# Side-chain swaps in a nanobody against a DUF2769 protein

The target is a DUF2769 domain-containing protein from Methanomicrobiales.

Target sequence: MIPATADVPPDTEENREICRKYCTICPTYKANHLEQHEPDVLFCTRGRSSCPDKKEVRCFCLGCELFLKYHLRLAYYCTKGR

Starting nanobody, numbered sequentially along the chain: EVQLLESGGGEVQPGGSLRLSCAASGFTIIDDVVHWYRQAPGKQREWVSTINFFGSILYASSVKGRFTISRDNAKNTLYLQMSSLRAEDTAVYYCAKSNWDARYPEDFYYWGQGTLVTVKP

All structures are computed, and every outcome comes from comparing predicted interfaces rather than from measurement.

## The CDR2 and CDR3 loops

Trial 1 swaps the binder's asparagine 52 to aspartate, serine 98 to asparagine, asparagine 99 to serine and proline 105 to arginine. Asn52 hydrogen-bonds to target Tyr22 and Ser98 to the target's Leu62 backbone; the others make little contact. Predicted binding worsens. Both bonds persist and binder Trp100 leaves target Leu62, but no single cause stands out.

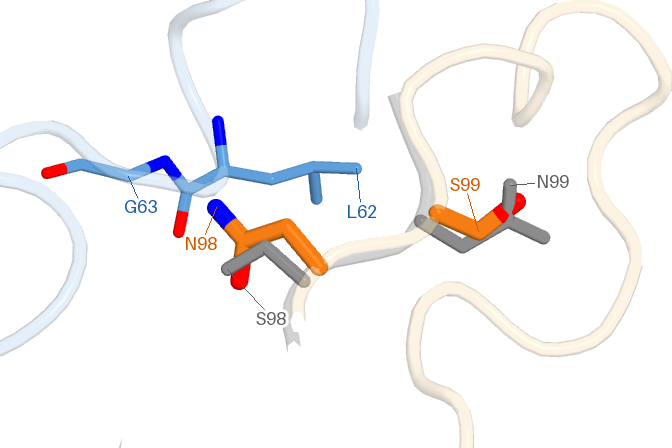
Serine 98 to asparagine and asparagine 99 to serine near target Leu62 and Gly63, with old side chains gray, new ones orange and target residues blue. In every panel, a dashed line is a polar contact in that particular model; the description keeps to bonds found in a majority of the models.

Trial 2 swaps threonine 50 to alanine, phenylalanine 53 to valine, phenylalanine 54 to tryptophan and arginine 103 to phenylalanine. Thr50 touches target Leu68, the phenylalanines share target Ile25, and Arg103 pairs with target Glu56. Together the swaps impair predicted binding. Trp54 keeps its partners, so the likelier costs are weaker packing by Ala50 and Val53 and the lost salt bridge.

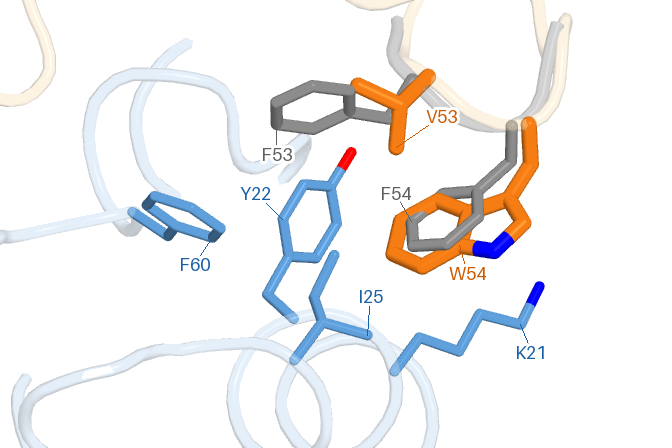
Phenylalanine 54 to tryptophan and phenylalanine 53 to valine near target Tyr22, Ile25 and Phe60.

Trial 3 swaps threonine 50 to serine, beside target Leu68, and serine 98 to threonine, at the hydrogen bond to target Leu62. Modelled binding surpasses that of the start, and this variant becomes the baseline. Thr98 trades the bond for packing on Leu62, while binder Ser56 gains target Glu65 and binder Leu58 reaches Leu68. Threonine's compact methyl group may suit the nonpolar leucine, although neither swap is isolated.

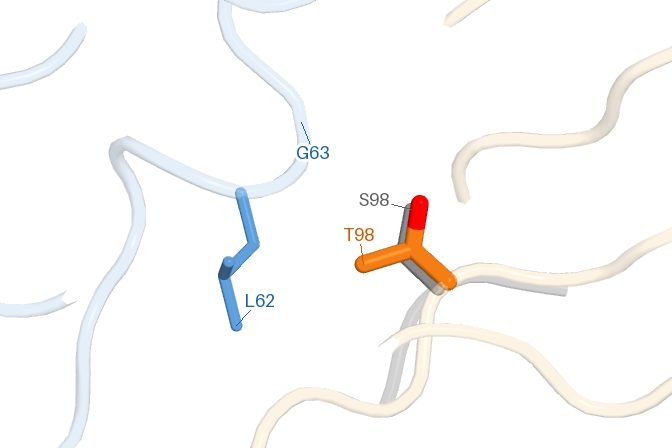
Serine 98 to threonine near target Leu62 and Gly63.

Trial 4 swaps serine 50 to phenylalanine and tryptophan 100 to lysine. Ser50 grazes target Leu68, and Trp100 covers target Phe60, Leu62 and Gly63. The predicted complex seems far more loosely bound. Phe50 adds contacts, but Lys100 lies against target Arg58, which loses its salt bridge to binder Asp101. Charge repulsion and crowding are both plausible.

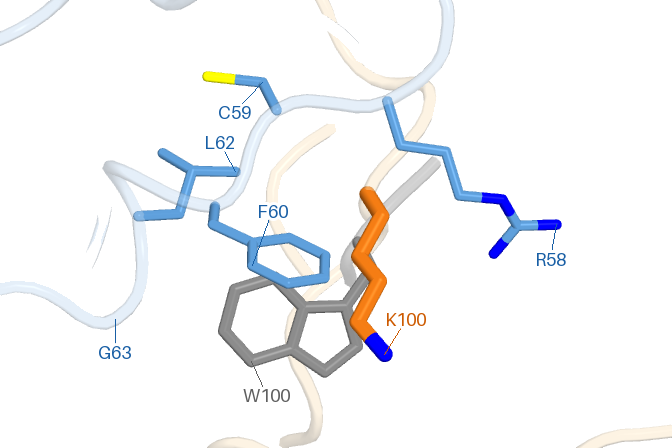
Tryptophan 100 to lysine near target Arg58, Phe60 and Leu62.

## Along CDR3

Trial 5 swaps asparagine 99 to tyrosine and tyrosine 109 to aspartate. Asn99 only brushes target Leu62, and Tyr109 target Phe67 and Leu68. The binder is predicted to hold the target much less firmly. No reliable placement emerges; these residues may support the loop's shape.

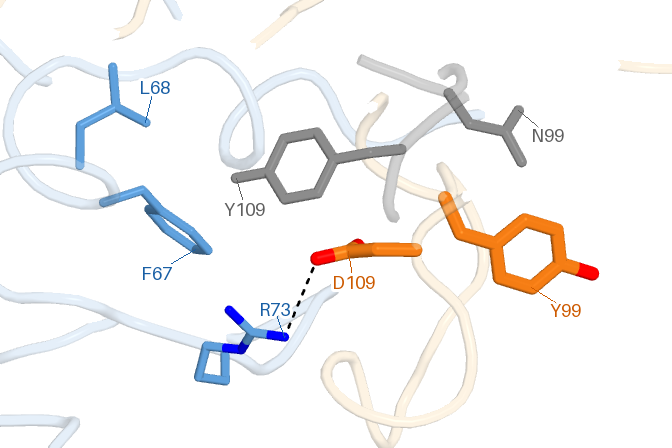
Tyrosine 109 to aspartate and asparagine 99 to tyrosine near target Phe67 and Leu68.

Trial 6 swaps asparagine 52 to isoleucine, aspartate 101 to proline, proline 105 to isoleucine and phenylalanine 108 to asparagine. The first three meet target Tyr22, Arg58 and, faintly, Arg73; Phe108 nestles among target Leu62, Phe67, Arg73, Leu74 and Ala75. Computed binding worsens sharply. The complex is too uncertain to read, but polar asparagine probably suits that largely nonpolar patch poorly.

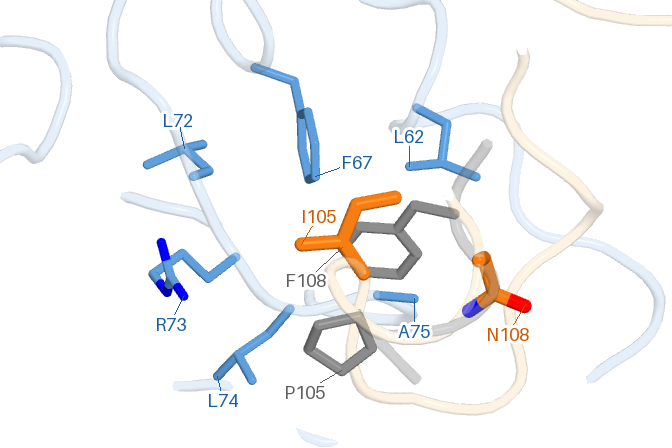
Phenylalanine 108 to asparagine and proline 105 to isoleucine near target Leu62, Phe67 and Arg73.

Trial 7 swaps threonine 98 to methionine, against target Leu62, and arginine 103 to tyrosine, at the salt bridge with target Glu56. The pair greatly impairs predicted binding. Met98 still touches Leu62, and Tyr103 hydrogen-bonds to target Lys80. That bond may not repay the lost charge pair, or methionine may be too long.

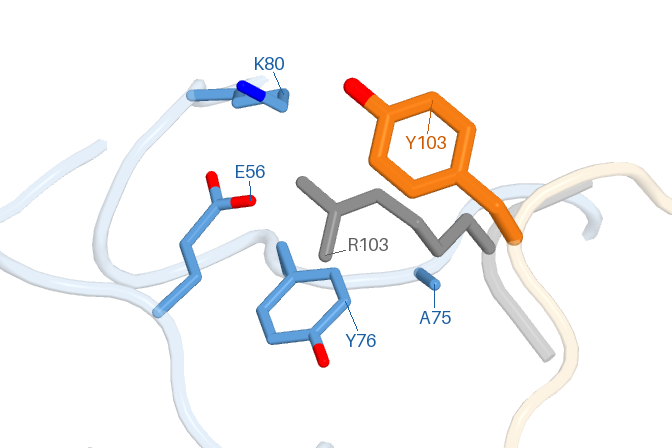
Arginine 103 to tyrosine near target Glu56, Tyr76 and Lys80.

## Around target Tyr22, Arg58 and Glu65

Trial 8 swaps phenylalanine 54 to leucine and aspartate 101 to glycine. Phe54 spans target Lys21, Tyr22 and Ile25, while Asp101 pairs with target Arg58. Expected binding trails the baseline's. Leu54 keeps only Tyr22, and Gly101 makes no lasting contact. Removing the negative charge near Arg58 may contribute.

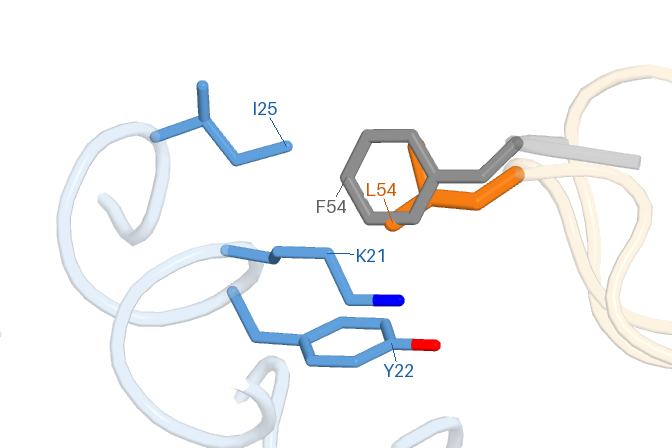
Phenylalanine 54 to leucine near target Lys21, Tyr22 and Ile25.

Trial 9 swaps phenylalanine 53 to tyrosine, serine 56 to lysine, tryptophan 100 to isoleucine and tyrosine 109 to isoleucine. Their respective target partners include Ile25, Glu65, Phe60 and, marginally, Phe67. The modelled complex seems much looser. Lys56 lacks serine's hydrogen bond, and Ile100 misses target Leu62 and Gly63. Losing the ring at 100 is one possible cause.

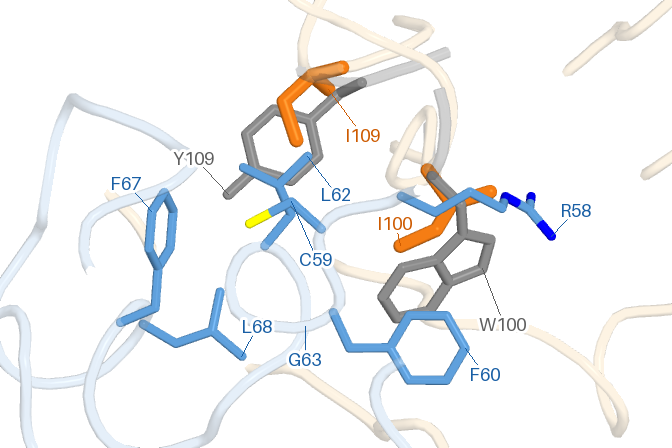
Tryptophan 100 and tyrosine 109 to isoleucine near target Phe60, Leu62 and Phe67.

Trial 10 swaps serine 56 to arginine and leucine 58 to lysine. Both originals touch target Glu65, and Leu58 also touches target Leu68. The binder is expected to grip less firmly. Arg56 forms a salt bridge with Glu65 but approaches target Lys21, while Lys58 loses Leu68. Repulsion and lost packing may outweigh the new bridge.

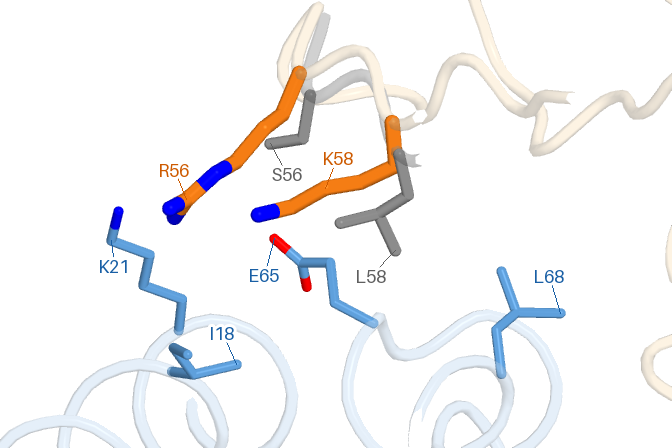
Serine 56 to arginine and leucine 58 to lysine near target Lys21, Glu65 and Leu68.

Trial 11 swaps isoleucine 30 to serine, phenylalanine 54 to leucine, aspartate 101 to glutamate and alanine 102 to glycine. Phe54 lies on the target's Tyr22 helix and Asp101 pairs with target Arg58; the others touch little or nothing. Predicted binding is about steady, and the baseline stays. Leu54 again keeps only Tyr22, and Glu101 merely grazes Arg58. Retained charge, or gains such as binder Phe53 on target Phe60, may compensate.

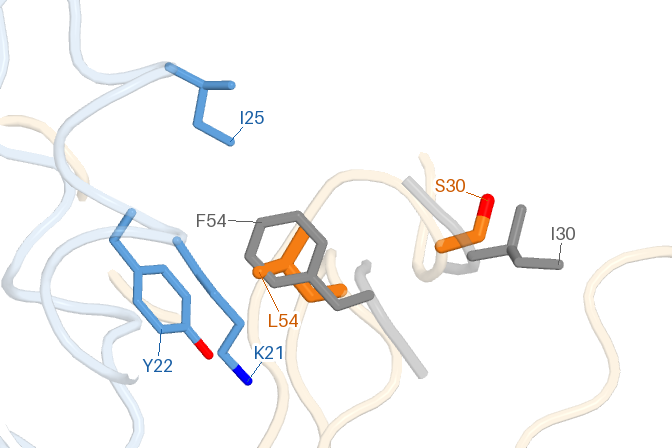
Phenylalanine 54 to leucine and isoleucine 30 to serine, with target Lys21, Tyr22 and Ile25.

Trial 12 swaps serine 50 to arginine and leucine 58 to phenylalanine. Ser50 skims target Leu68, while Leu58 rests on it and on target Glu65. These swaps severely impair modelled binding. Both newcomers press on Glu65, which loses its hydrogen bond to binder Ser56, suggesting crowding.

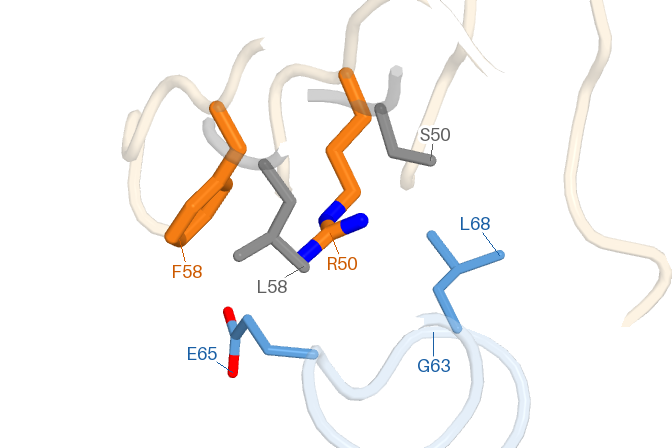
Serine 50 to arginine and leucine 58 to phenylalanine near target Glu65 and Leu68.

## Around target Phe60, Leu62 and Arg73

Trial 13 swaps leucine 58 to lysine, threonine 98 to lysine, tryptophan 100 to leucine and proline 105 to glutamine. Their respective target partners include Leu68, Leu62, Phe60 and, lightly, Arg73. Computed binding falls far behind the baseline's. The binder cannot be placed with confidence; charges facing nonpolar leucines may be partly responsible.

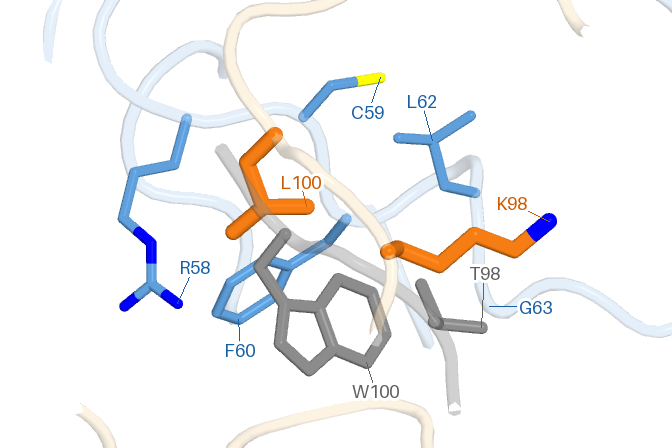
Tryptophan 100 to leucine and threonine 98 to lysine near target Phe60 and Leu62.

Trial 14 swaps asparagine 52 to isoleucine, at the bond to target Tyr22, and phenylalanine 108 to valine, in the patch around target Phe67. The predicted complex seems far less tightly bound. Ile52 cannot form that hydrogen bond, and Val108 no longer reaches target Arg73, Leu74 or Ala75. Either loss could matter.

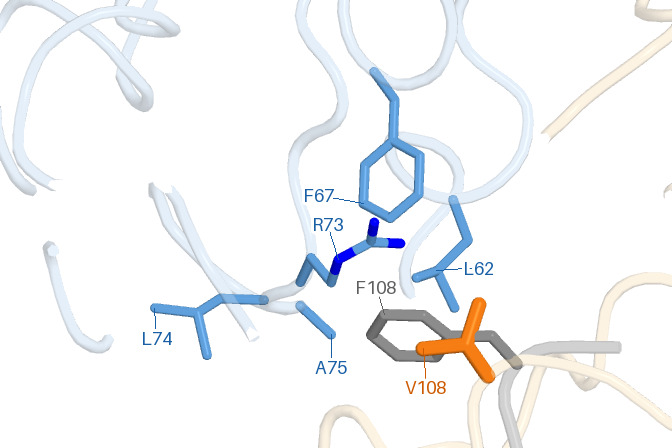
Phenylalanine 108 to valine near target Leu62, Phe67 and Leu74.

Trial 15 swaps threonine 98 to tryptophan and phenylalanine 108 to serine, replacing residues that share target Leu62. The binder's modelled hold is much weaker. No dependable structure results, but tryptophan may be too bulky and serine too small and polar.

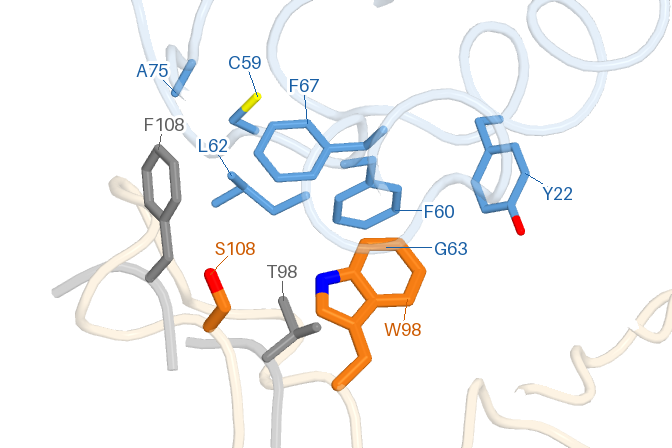
Threonine 98 to tryptophan and phenylalanine 108 to serine near target Phe60, Leu62 and Phe67.

Trial 16 swaps asparagine 52 to aspartate, phenylalanine 53 to isoleucine, serine 56 to glutamine and tryptophan 100 to phenylalanine. The originals contact target Tyr22, Ile25, Glu65 and the Phe60 patch, respectively. Predicted binding improves, and all four swaps enter the baseline. Asp52 both bonds to and packs against Tyr22, Ile53 meets target Tyr22, Ile25 and Phe60, and Phe100 keeps a ring on Phe60. A closer fit around these aromatics may explain the joint gain.

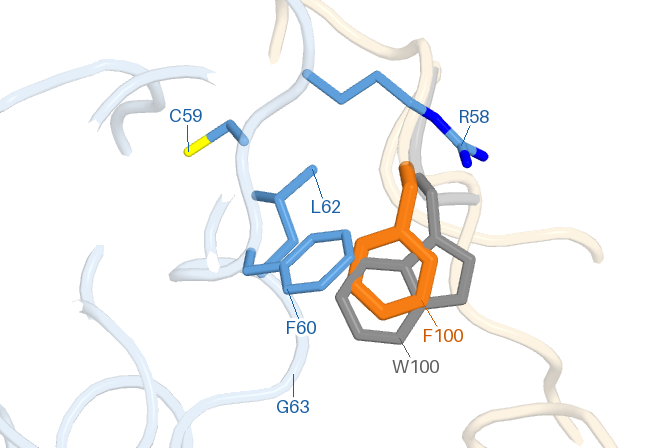
Tryptophan 100 to phenylalanine near target Cys59, Phe60 and Leu62.

Trial 17 swaps serine 50 to threonine, isoleucine 53 to phenylalanine, phenylalanine 54 to leucine and glutamine 56 to arginine. Ile53 and Phe54 lie against target Tyr22 and Ile25; the others touch lightly. The set impairs expected binding. Thr50 regains target Leu68, but packing on Tyr22 thins and Arg56 again nears target Lys21, either of which could be the cost.

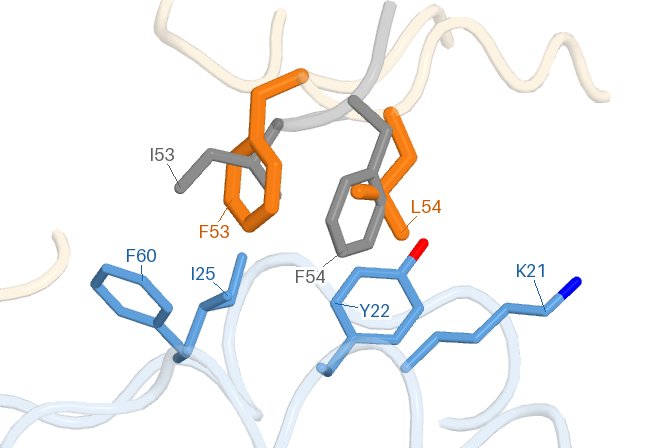
Isoleucine 53 to phenylalanine and phenylalanine 54 to leucine near target Tyr22, Ile25 and Phe60.

Trial 18 swaps valine 33 to serine in CDR1 and proline 105 to phenylalanine in CDR3. The originals graze target Gly63 and Arg73, respectively. Predicted binding surpasses the baseline's, and both swaps are kept. Ser33 remains marginal, while Phe105 lies against Arg73. Aromatic rings pair well with arginine, a plausible but unisolated reason.

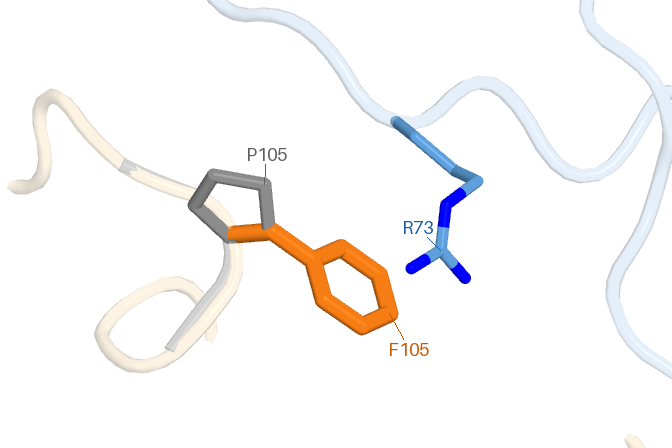
Proline 105 to phenylalanine near target Arg73.

## The whole interface

The best design combines the swaps of trials 3, 16 and 18. It is predicted to bind far better than the start, with a confidently modelled interface.

Final sequence: EVQLLESGGGEVQPGGSLRLSCAASGFTIIDDSVHWYRQAPGKQREWVSSIDIFGQILYASSVKGRFTISRDNAKNTLYLQMSSLRAEDTAVYYCAKTNFDARYFEDFYYWGQGTLVTVKP

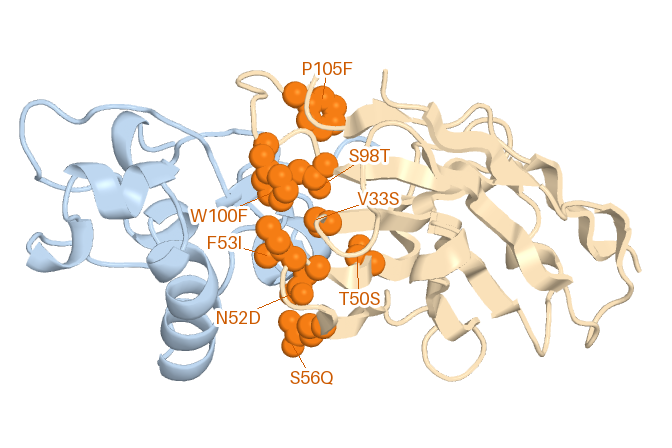
The final complex, with the target pale blue, the binder pale orange and side chains that differ from the start as orange spheres.

In CDR3, the predictions favor aromatic rings at binder position 100 against target Phe60, at 105 against target Arg73, and at 108 in the patch around target Leu62 and Phe67. They also favor a compact threonine at 98, with Asp101 and Arg103 complementing target Arg58 and Glu56.

In CDR2, they favor a small residue at 50, a hydrogen-bonding one at 52 for target Tyr22, and nonpolar bulk at 53 and 54 for target Phe60 and the Tyr22 helix. A neutral polar side chain at 56 and leucine at 58 suit target Glu65, while binder His35 and Trp47 cover target Leu68.

The predictions disfavor bulk at binder positions 50 and 98, positive charge at 56 and 58, and loss of the ring at 100 or 108. Because every trial combines swaps, each of these preferences remains an inference.